An arginine, lying in a strand close to several phenylalanines, set a positive charge amid the greasy surface of the site studied here. The target was a bacterial DUF4340 domain-containing protein, or possibly one domain of it, and the binder was a 63-residue miniprotein. All structures and binding outcomes were computed predictions, and none came from an assay.

Target sequence: MDPVKVVVHYLNGKILKGFTQDFSPNKDRFHLYSAAKPSEDSIEVILNELKALFFVHDFVGNRMYKERKKYMEGEKPQGRKIEVTFADGEMMVGSTLGYDPKRLGFFIFPTDPKGNNMRVFAVNSAVKKTRYL

Starting binder sequence: QEDEIDFEDIEDLEYFLFFNFRIVKFFFVNGRIYFLDENGKIISRRELRRLYRKFLRYKRRLQ

A model of the two together, with the target as the first chain:
């Protein structure tokens, strides 16, 4: 069974890649491991220091594949379409099962189901604006 | 009560199923959520209720 791979984007622009076994949308921190098997060499990651957490199929991805970033006319994804603007100016479109600004963050499912990102956890403290589409 | 999925639980339940059970997709039919395992098989309503009970036990431990 393949472990869960994540790419952590910090508010300060730092990016770390690794594996997690204890991330929860209801906890303010988790551990990041450099290897698929947990070990004592973990890094503690604090959510309020992050912009977003990307759950990925591969750390390298397919650089030749251009991920679709927009919905097609009339497309109906599961959940609700949402546009998110981060404090750093980046905009992301996807779908969500629910957005609650009182929580630590929320999941965004990418518009392209064939892309490398399985889902994104957007950290609310890094979000400037949301708009349901 | 515990056998019906609360609307407020859907987001956390979906992640719980994804992370712990490799239940990788979901879809809605007439407002009811259905889940698919990594092989594309639909999780039966009975199995979903069993997993939801596990989720509720996990949720209580987070308090």
């Amino acid at each position: 069974m393949d472990p869960v791979k994540v790419v952590v984007h910090y508010l300060n622009g730092k990016i770390l890649k690794g594996f997690t076994q204890d991330f929860s949308p209801n906890k303010d921190r988790f551990h990041l491991y450099s290897a698929a098997k947990p070990s004592e060499d973990s890094i503690e990651v604090i959510l309020n220091e992050l912009k977003a957490l990307f759950f990925v199929h591969d750390f390298v991805g397919n650089r030749m594949y251009k991920e679709r970033k927009k919905y097609m006319e009339g497309e109906k994804p599961q959940g609700r379409k949402i546009e998110v603007t981060f404090a750093d100016g980046e905009m992301m479109v996807g779908s969500t099962l629910g957005y609650d600004p009182k929580r630590l963050g929320f999941f965004i499912f990418p518009t392209d189901p064939k892309g490398n990102n399985m889902r994104v956890f957007a950290v609310n403290s890094a979000v400037k604006k949301t708009r349901y589409l | 009560q515990e056998d019906e999925i609360d609307f407020e639980d859907i987001e956390d339940l979906e992640y719980f199923l994804f992370f712990n059970f490799r239940i990788v997709k979901f879809f809605f039919v007439n407002g009811r959520i259905y889940f698919l395992d990594e092989n594309g098989k639909i999780i039966s309503r009975r199995e979903l209720r069993r997993l939801y009970r596990k989720f509720l036990r996990y949720k209580r431990r987070l308090q």

The binder met the site mainly through its first helix and first strand. Each mutant was made from the best design so far, called the baseline, and compared with it.

Following Phe18→Tyr, the complex was predicted to be less stable. The binder's Phe18, on the first helix, had rested against target Phe55, Met118 and Arg119, whereas the mutant could not be placed reliably. Tyrosine adds only a hydroxyl, which may have lacked room or a hydrogen-bond partner.

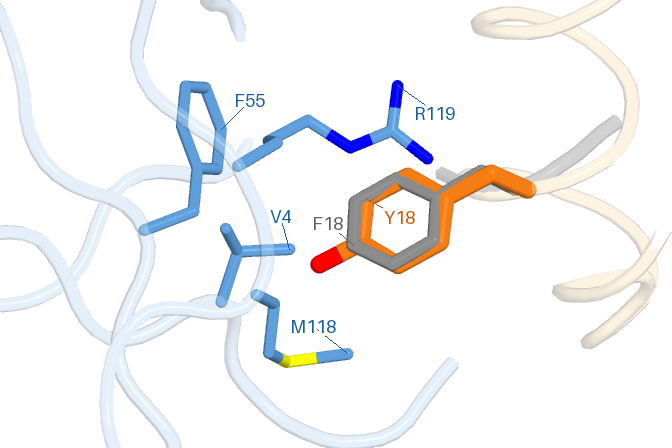
Phe18→Tyr beside target Val4, Phe55, Met118 and Arg119, with the old side chain gray, the new one orange and target residues blue. Throughout, dashed lines are the polar contacts of just the one model drawn; the description keeps to bonds found in a majority of the models.

Against the baseline, Phe19→Ser/Phe28→Trp likely lost on binding by a wide margin. Helical Phe19 had covered target Val4 and Gln21, while Phe28, on the strand, had lain against target Gln78 and Leu97. No dependable arrangement emerged, and this mutant alone could not distinguish the loss of one ring from the enlargement of the other.

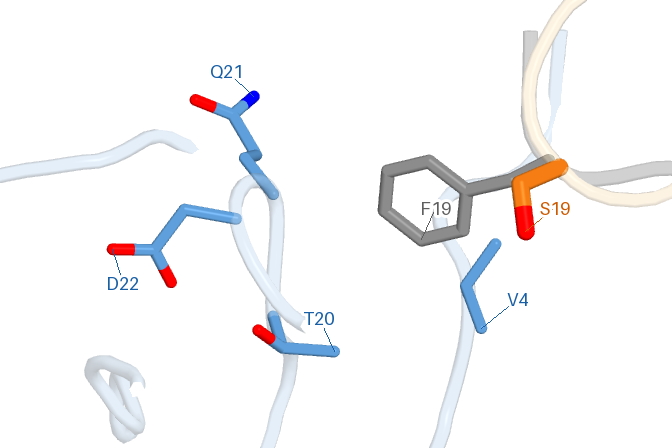
Phe19→Ser, laid onto the baseline's pose, near target Val4, Thr20, Gln21 and Asp22.

Predicted binding improved after Val29→Glu. The valine, on the first strand, had made no lasting contact, but the glutamate formed a salt bridge with target Lys76, the probable source of the gain. The binder's Phe27 also shifted from target Gln78 to Lys76, and its Phe28 gained contact with Gly79 while losing a backbone hydrogen bond to Gln78. This mutant became the baseline.

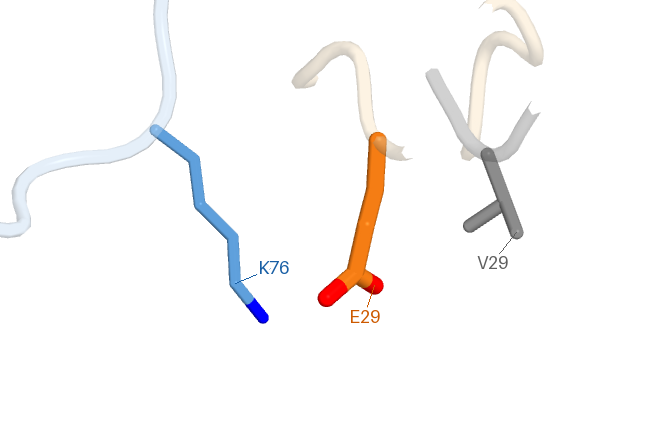
Val29→Glu beside target Lys76.

Glu14→Phe likely made the binder far looser than the baseline. The helical glutamate had lain against target Leu97 and Phe109 and formed a salt bridge with Arg119. The mutant's position was uncertain, but a bulky ring unable to pair with the arginine plausibly crowded this spot.

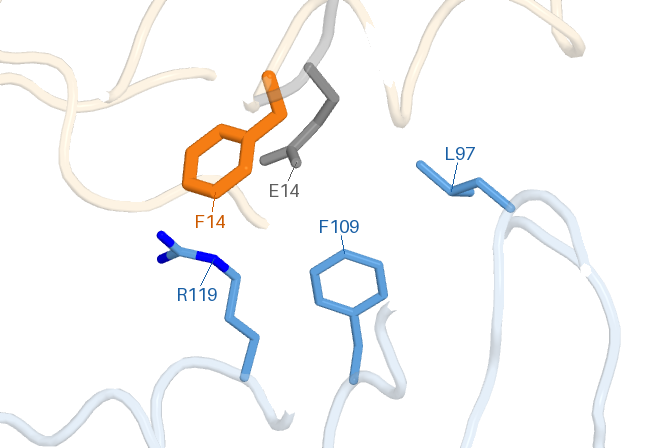
Glu14→Phe among target Leu97, Phe109 and Arg119.

With Glu14→Ser, the predicted affinity rose. Serine gave up the salt bridge and the packing, yet made two hydrogen bonds with target Arg119, one involving backbone. The binder's Val24 gained contact with target Met118, although its Asp12 lost a hydrogen bond to Asn26. A small polar group apparently satisfied the arginine while allowing a closer fit, and the mutation was carried forward.

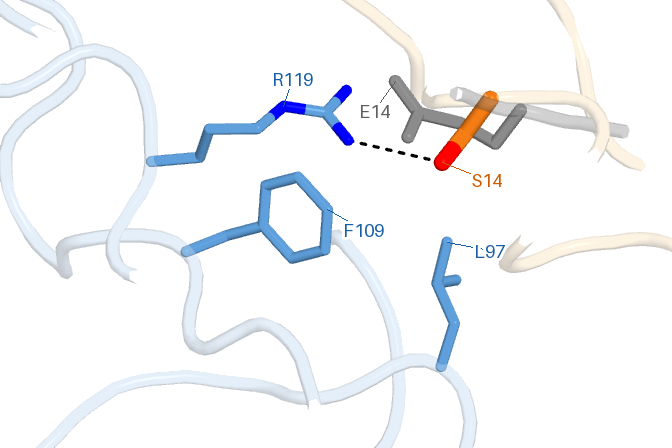
Glu14→Ser among target Leu97, Phe109 and Arg119.

Following Phe26→Gln, the modelled complex was much less stable. Phe26, on the binder's strand, had nestled against target Gln78, Leu97 and Phe109. A flexible amide was probably a poor substitute for that flat surface, and no credible binding geometry was found.

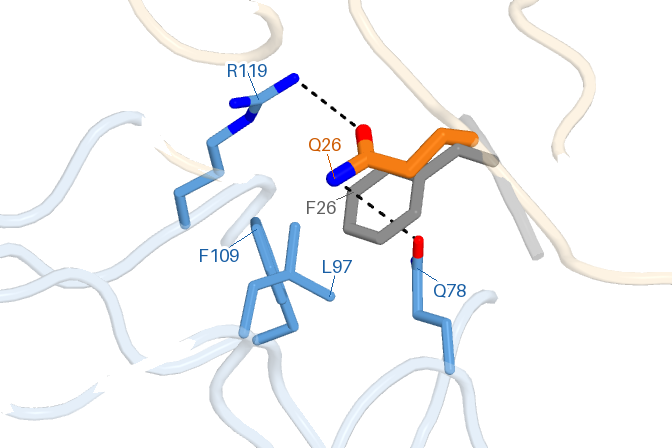
Phe26→Gln near target Gln78, Leu97, Phe109 and Arg119.

Against the baseline, Lys25→Arg/Phe26→His likely won on binding. Histidine kept the phenylalanine's three partners and added a hydrogen bond to the backbone of target Gln78, while Arg25, like the lysine, only grazed target Pro113. Elsewhere, the binder's Arg22 traded a hydrogen bond to the backbone of target Asp2 for a salt bridge, its Phe28 reached Pro77, and its Ser14 lost the backbone bond with Arg119. A ring that could both pack and hydrogen-bond offered a plausible explanation, but neither mutation was tested alone. Both entered the baseline.

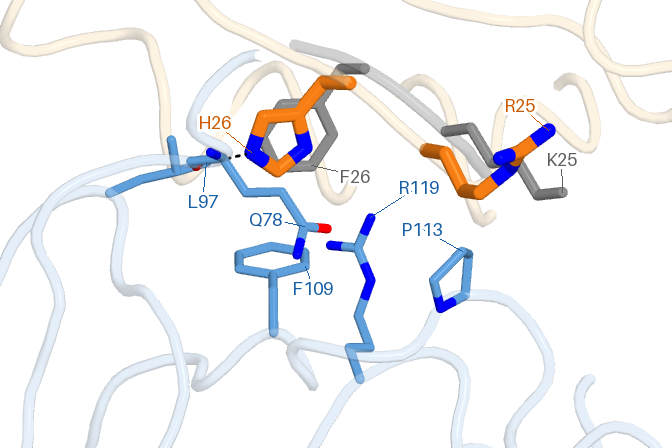
Lys25→Arg/Phe26→His with target Gln78, Leu97, Phe109, Pro113 and Arg119.

Predicted binding remained comparable after Phe28→Trp, and the baseline was kept. Tryptophan preserved the main-chain hydrogen bond with target Pro77 and the packing against Pro77, Gln78 and Leu97, losing only Gly79. Tolerance of the larger ring pointed to Phe19→Ser as the costly half of the earlier pair, although the baseline had since changed.

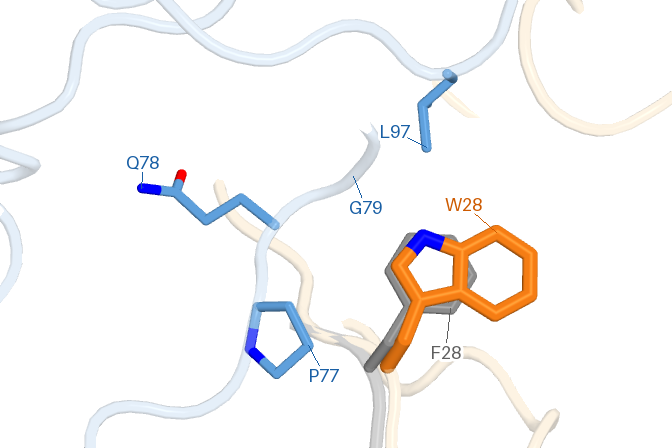
Phe28→Trp beside target Pro77, Gln78, Gly79 and Leu97.

Tyr15→Trp/Asn20→Ile likely made the binder neither tighter nor looser, and was not adopted. Helical Tyr15 had packed against target Phe23, Pro25, Phe55 and Phe107 and hydrogen-bonded to the Phe23 backbone. Tryptophan kept the packing and reached Arg119 but forfeited the bond, while Ile20 touched target Met1 more lightly than the asparagine had. These gains and losses may have cancelled.

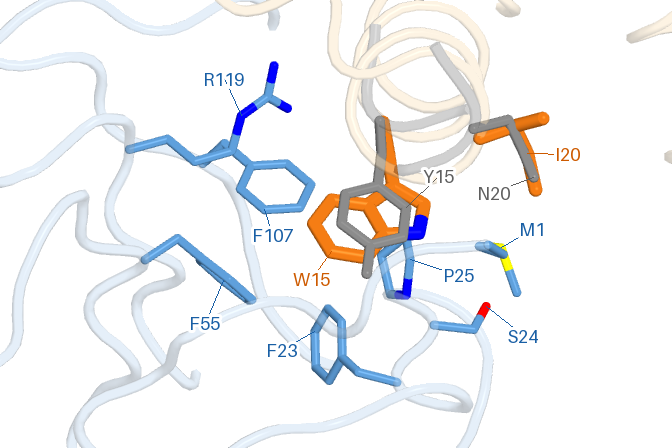
Tyr15→Trp/Asn20→Ile with target Met1, Phe23, Pro25, Phe55, Phe107 and Arg119.

With Phe27→Gln/Phe28→His, the predicted affinity fell sharply. These neighbouring strand residues had covered target Lys76 and the Pro77 to Gly79 loop, with Phe28 also reaching Leu97. The mutant had no well-defined placement. Making both side chains polar presumably stripped away too much hydrophobic surface, though their separate shares remained unknown.

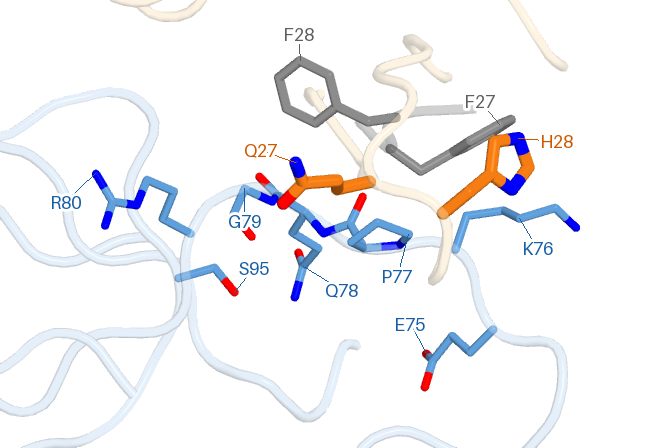
Phe27→Gln/Phe28→His, laid onto the baseline's pose, near target Lys76, Pro77, Gln78 and Gly79.

Following Arg25→Tyr, the complex was predicted to be far less stable. The arginine had only brushed target Pro113, and the mutant yielded no trustworthy structure of the complex, so the contacts did not explain the loss.

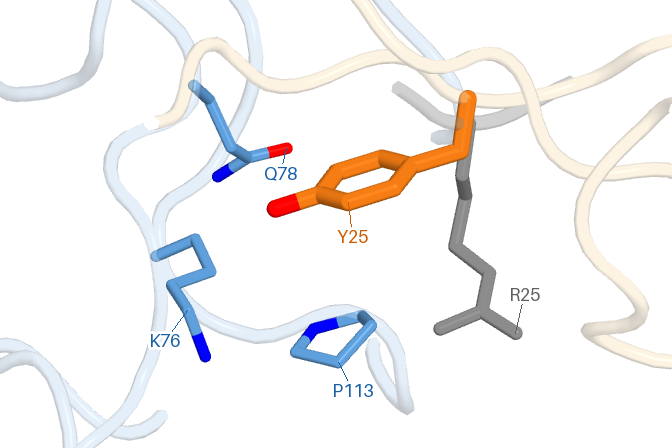
Arg25→Tyr, laid onto the baseline's pose, near target Lys76, Gln78 and Pro113.

Against the baseline, Arg22→Ile likely lost heavily on binding. Arg22, in the loop between the binder's helix and strand, had lain against target Asp2 and formed a salt bridge with it. Isoleucine could not pair with that charge, and its branched shape may also have strained the loop. Where the mutant would sit was unclear.

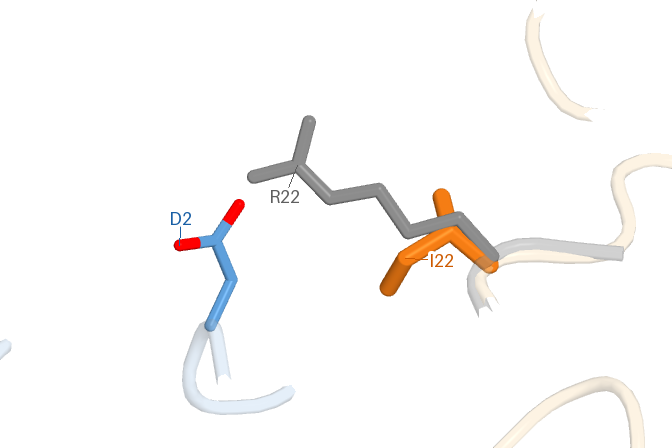
Arg22→Ile, laid onto the baseline's pose, near target Asp2.

Predicted binding deteriorated greatly after Phe18→His/Phe27→Ile. In the baseline, Phe18 had contacted target Val4, Phe55, Met118 and Arg119, and Phe27 had covered Lys76; the mutant gave no reliable contacts to compare. A polar ring at position 18 was a reasonable suspect, given the tyrosine result, but the isoleucine could not be excluded.

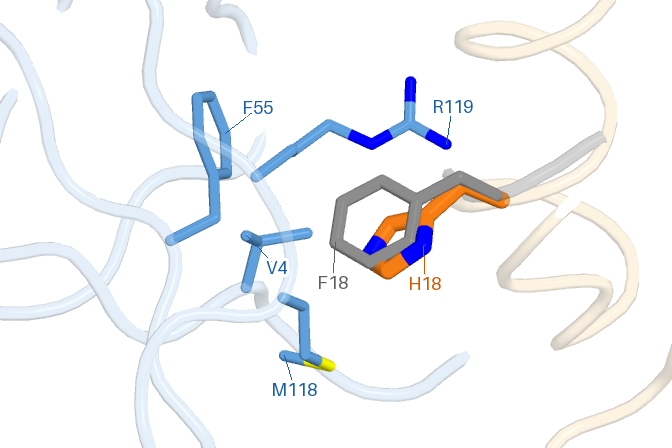
Phe18→His, laid onto the baseline's pose, among target Val4, Phe55, Met118 and Arg119.

Glu11→Asp/Phe28→Asp likely made the binder much looser. Helical Glu11 had formed a salt bridge with target Arg103, packed against Phe106 and Phe107, and hydrogen-bonded to the Phe107 backbone. The shorter aspartate may have fallen short of these partners, while Asp28 replaced the ring beside target Pro77 and Leu97 with a charge. Either could have accounted for the absence of a convincing complex.

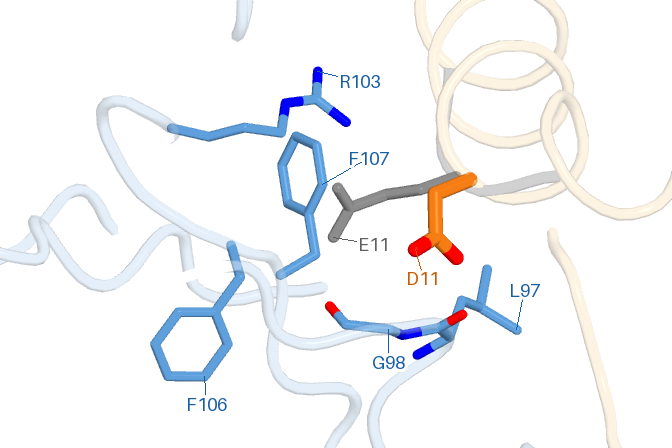
Glu11→Asp, laid onto the baseline's pose, near target Leu97, Gly98, Arg103, Phe106 and Phe107.

With Glu11→Trp, the predicted affinity stayed about where it was, so glutamate was retained. Tryptophan lost the salt bridge but spread across target Pro25, Leu97, Gly98, Arg103, Phe106 and Phe107, hydrogen-bonding to the backbone of Gly98 in place of Phe107. The binder's Phe28 lost its packing against target Pro77. Broader burial seemed to compensate for the missing charge.

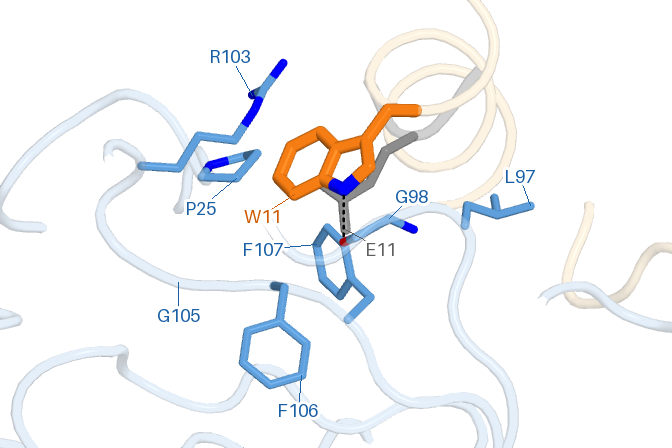
Glu11→Trp among target Pro25, Leu97, Gly98, Arg103, Phe106 and Phe107.

Following Phe18→Ala, the computed complex was far less stable. A methyl group could hardly fill the space the ring had occupied among target Val4, Phe55, Met118 and Arg119, and the binder's placement became doubtful. Together with the tyrosine and histidine mutants, this suggested that the position needed both bulk and a nonpolar surface.

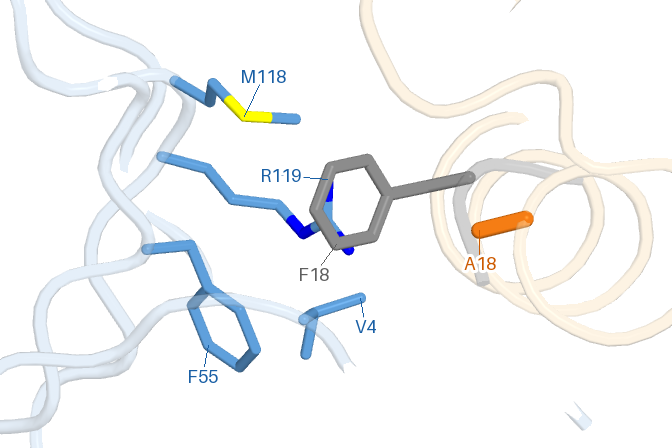
Phe18→Ala among target Val4, Phe55, Met118 and Arg119.

Against the baseline, Ile10→Leu/Phe19→Met likely tied on binding, and neither mutation was kept. On the helix, Leu10 still met target Leu97 and Met19 still covered Val4 and Gln21, although the binder's Val24 and Phe28 lost their packing against Met118 and Pro77, respectively. Position 19 thus appeared to need hydrophobic bulk, but not necessarily a ring.

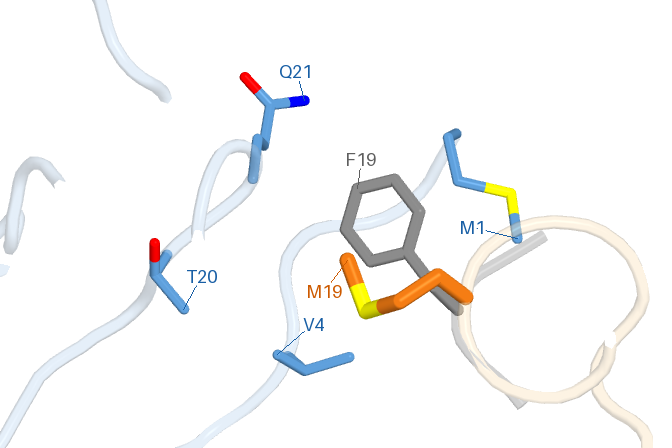
Phe19→Met near target Met1, Val4, Thr20 and Gln21.

Modelled binding deteriorated severely after Ser14→Ile/His26→Met. The pair removed the hydrogen bond from Ser14 to target Arg119, along with the His26 ring and its bond to the target's Gln78 backbone. No firm geometry remained. Either mutation could have been responsible, since each echoed an earlier loss: a large nonpolar residue at 14, and a ringless one at 26.

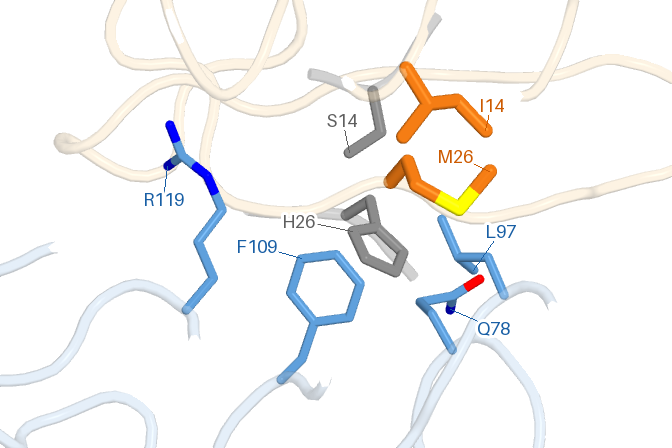
Ser14→Ile/His26→Met with target Gln78, Leu97, Phe109 and Arg119.

The best design overall carried Glu14→Ser/Lys25→Arg/Phe26→His/Val29→Glu. It was predicted to bind far better than the starting design, and its interface was modelled with confidence.

Final binder sequence: QEDEIDFEDIEDLSYFLFFNFRIVRHFFENGRIYFLDENGKIISRRELRRLYRKFLRYKRRLQ

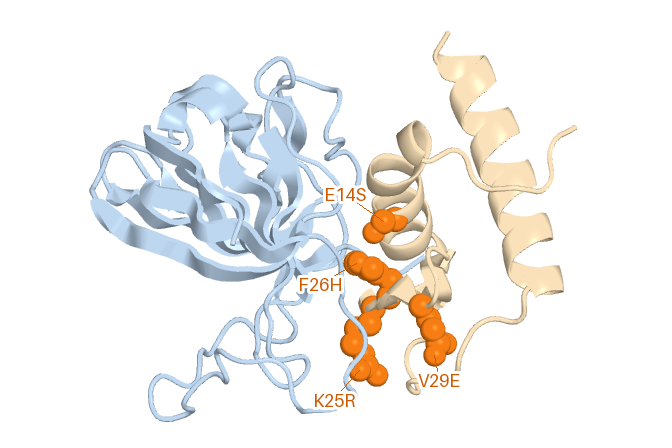
The final complex, with the target pale blue, the binder pale orange and the side chains that differ from the start as orange spheres.

Taken together, the predictions favored a hydrophobic face on the binder's helix: phenylalanine at 18 against target Phe55 and Met118, tyrosine or tryptophan at 15 against Phe23 and Phe107, and phenylalanine or methionine at 19 over Val4. Along the strand they favored rings, with histidine at 26 bonding to the target's Gln78 backbone and phenylalanine or tryptophan at 28 beside Pro77 and Leu97. They also favored partners for the target's charges: serine at 14 for Arg119, arginine at 22 for Asp2, glutamate at 29 for Lys76, and either glutamate or a broadly packing tryptophan at 11 beside Arg103. They disfavored a smaller or more polar residue at 18, hydrophobic bulk at 14, isoleucine at 22, tyrosine at 25 and glutamine at 26. On the weaker evidence of paired mutations, they also argued against serine at 19 and polar replacements at 27 and 28.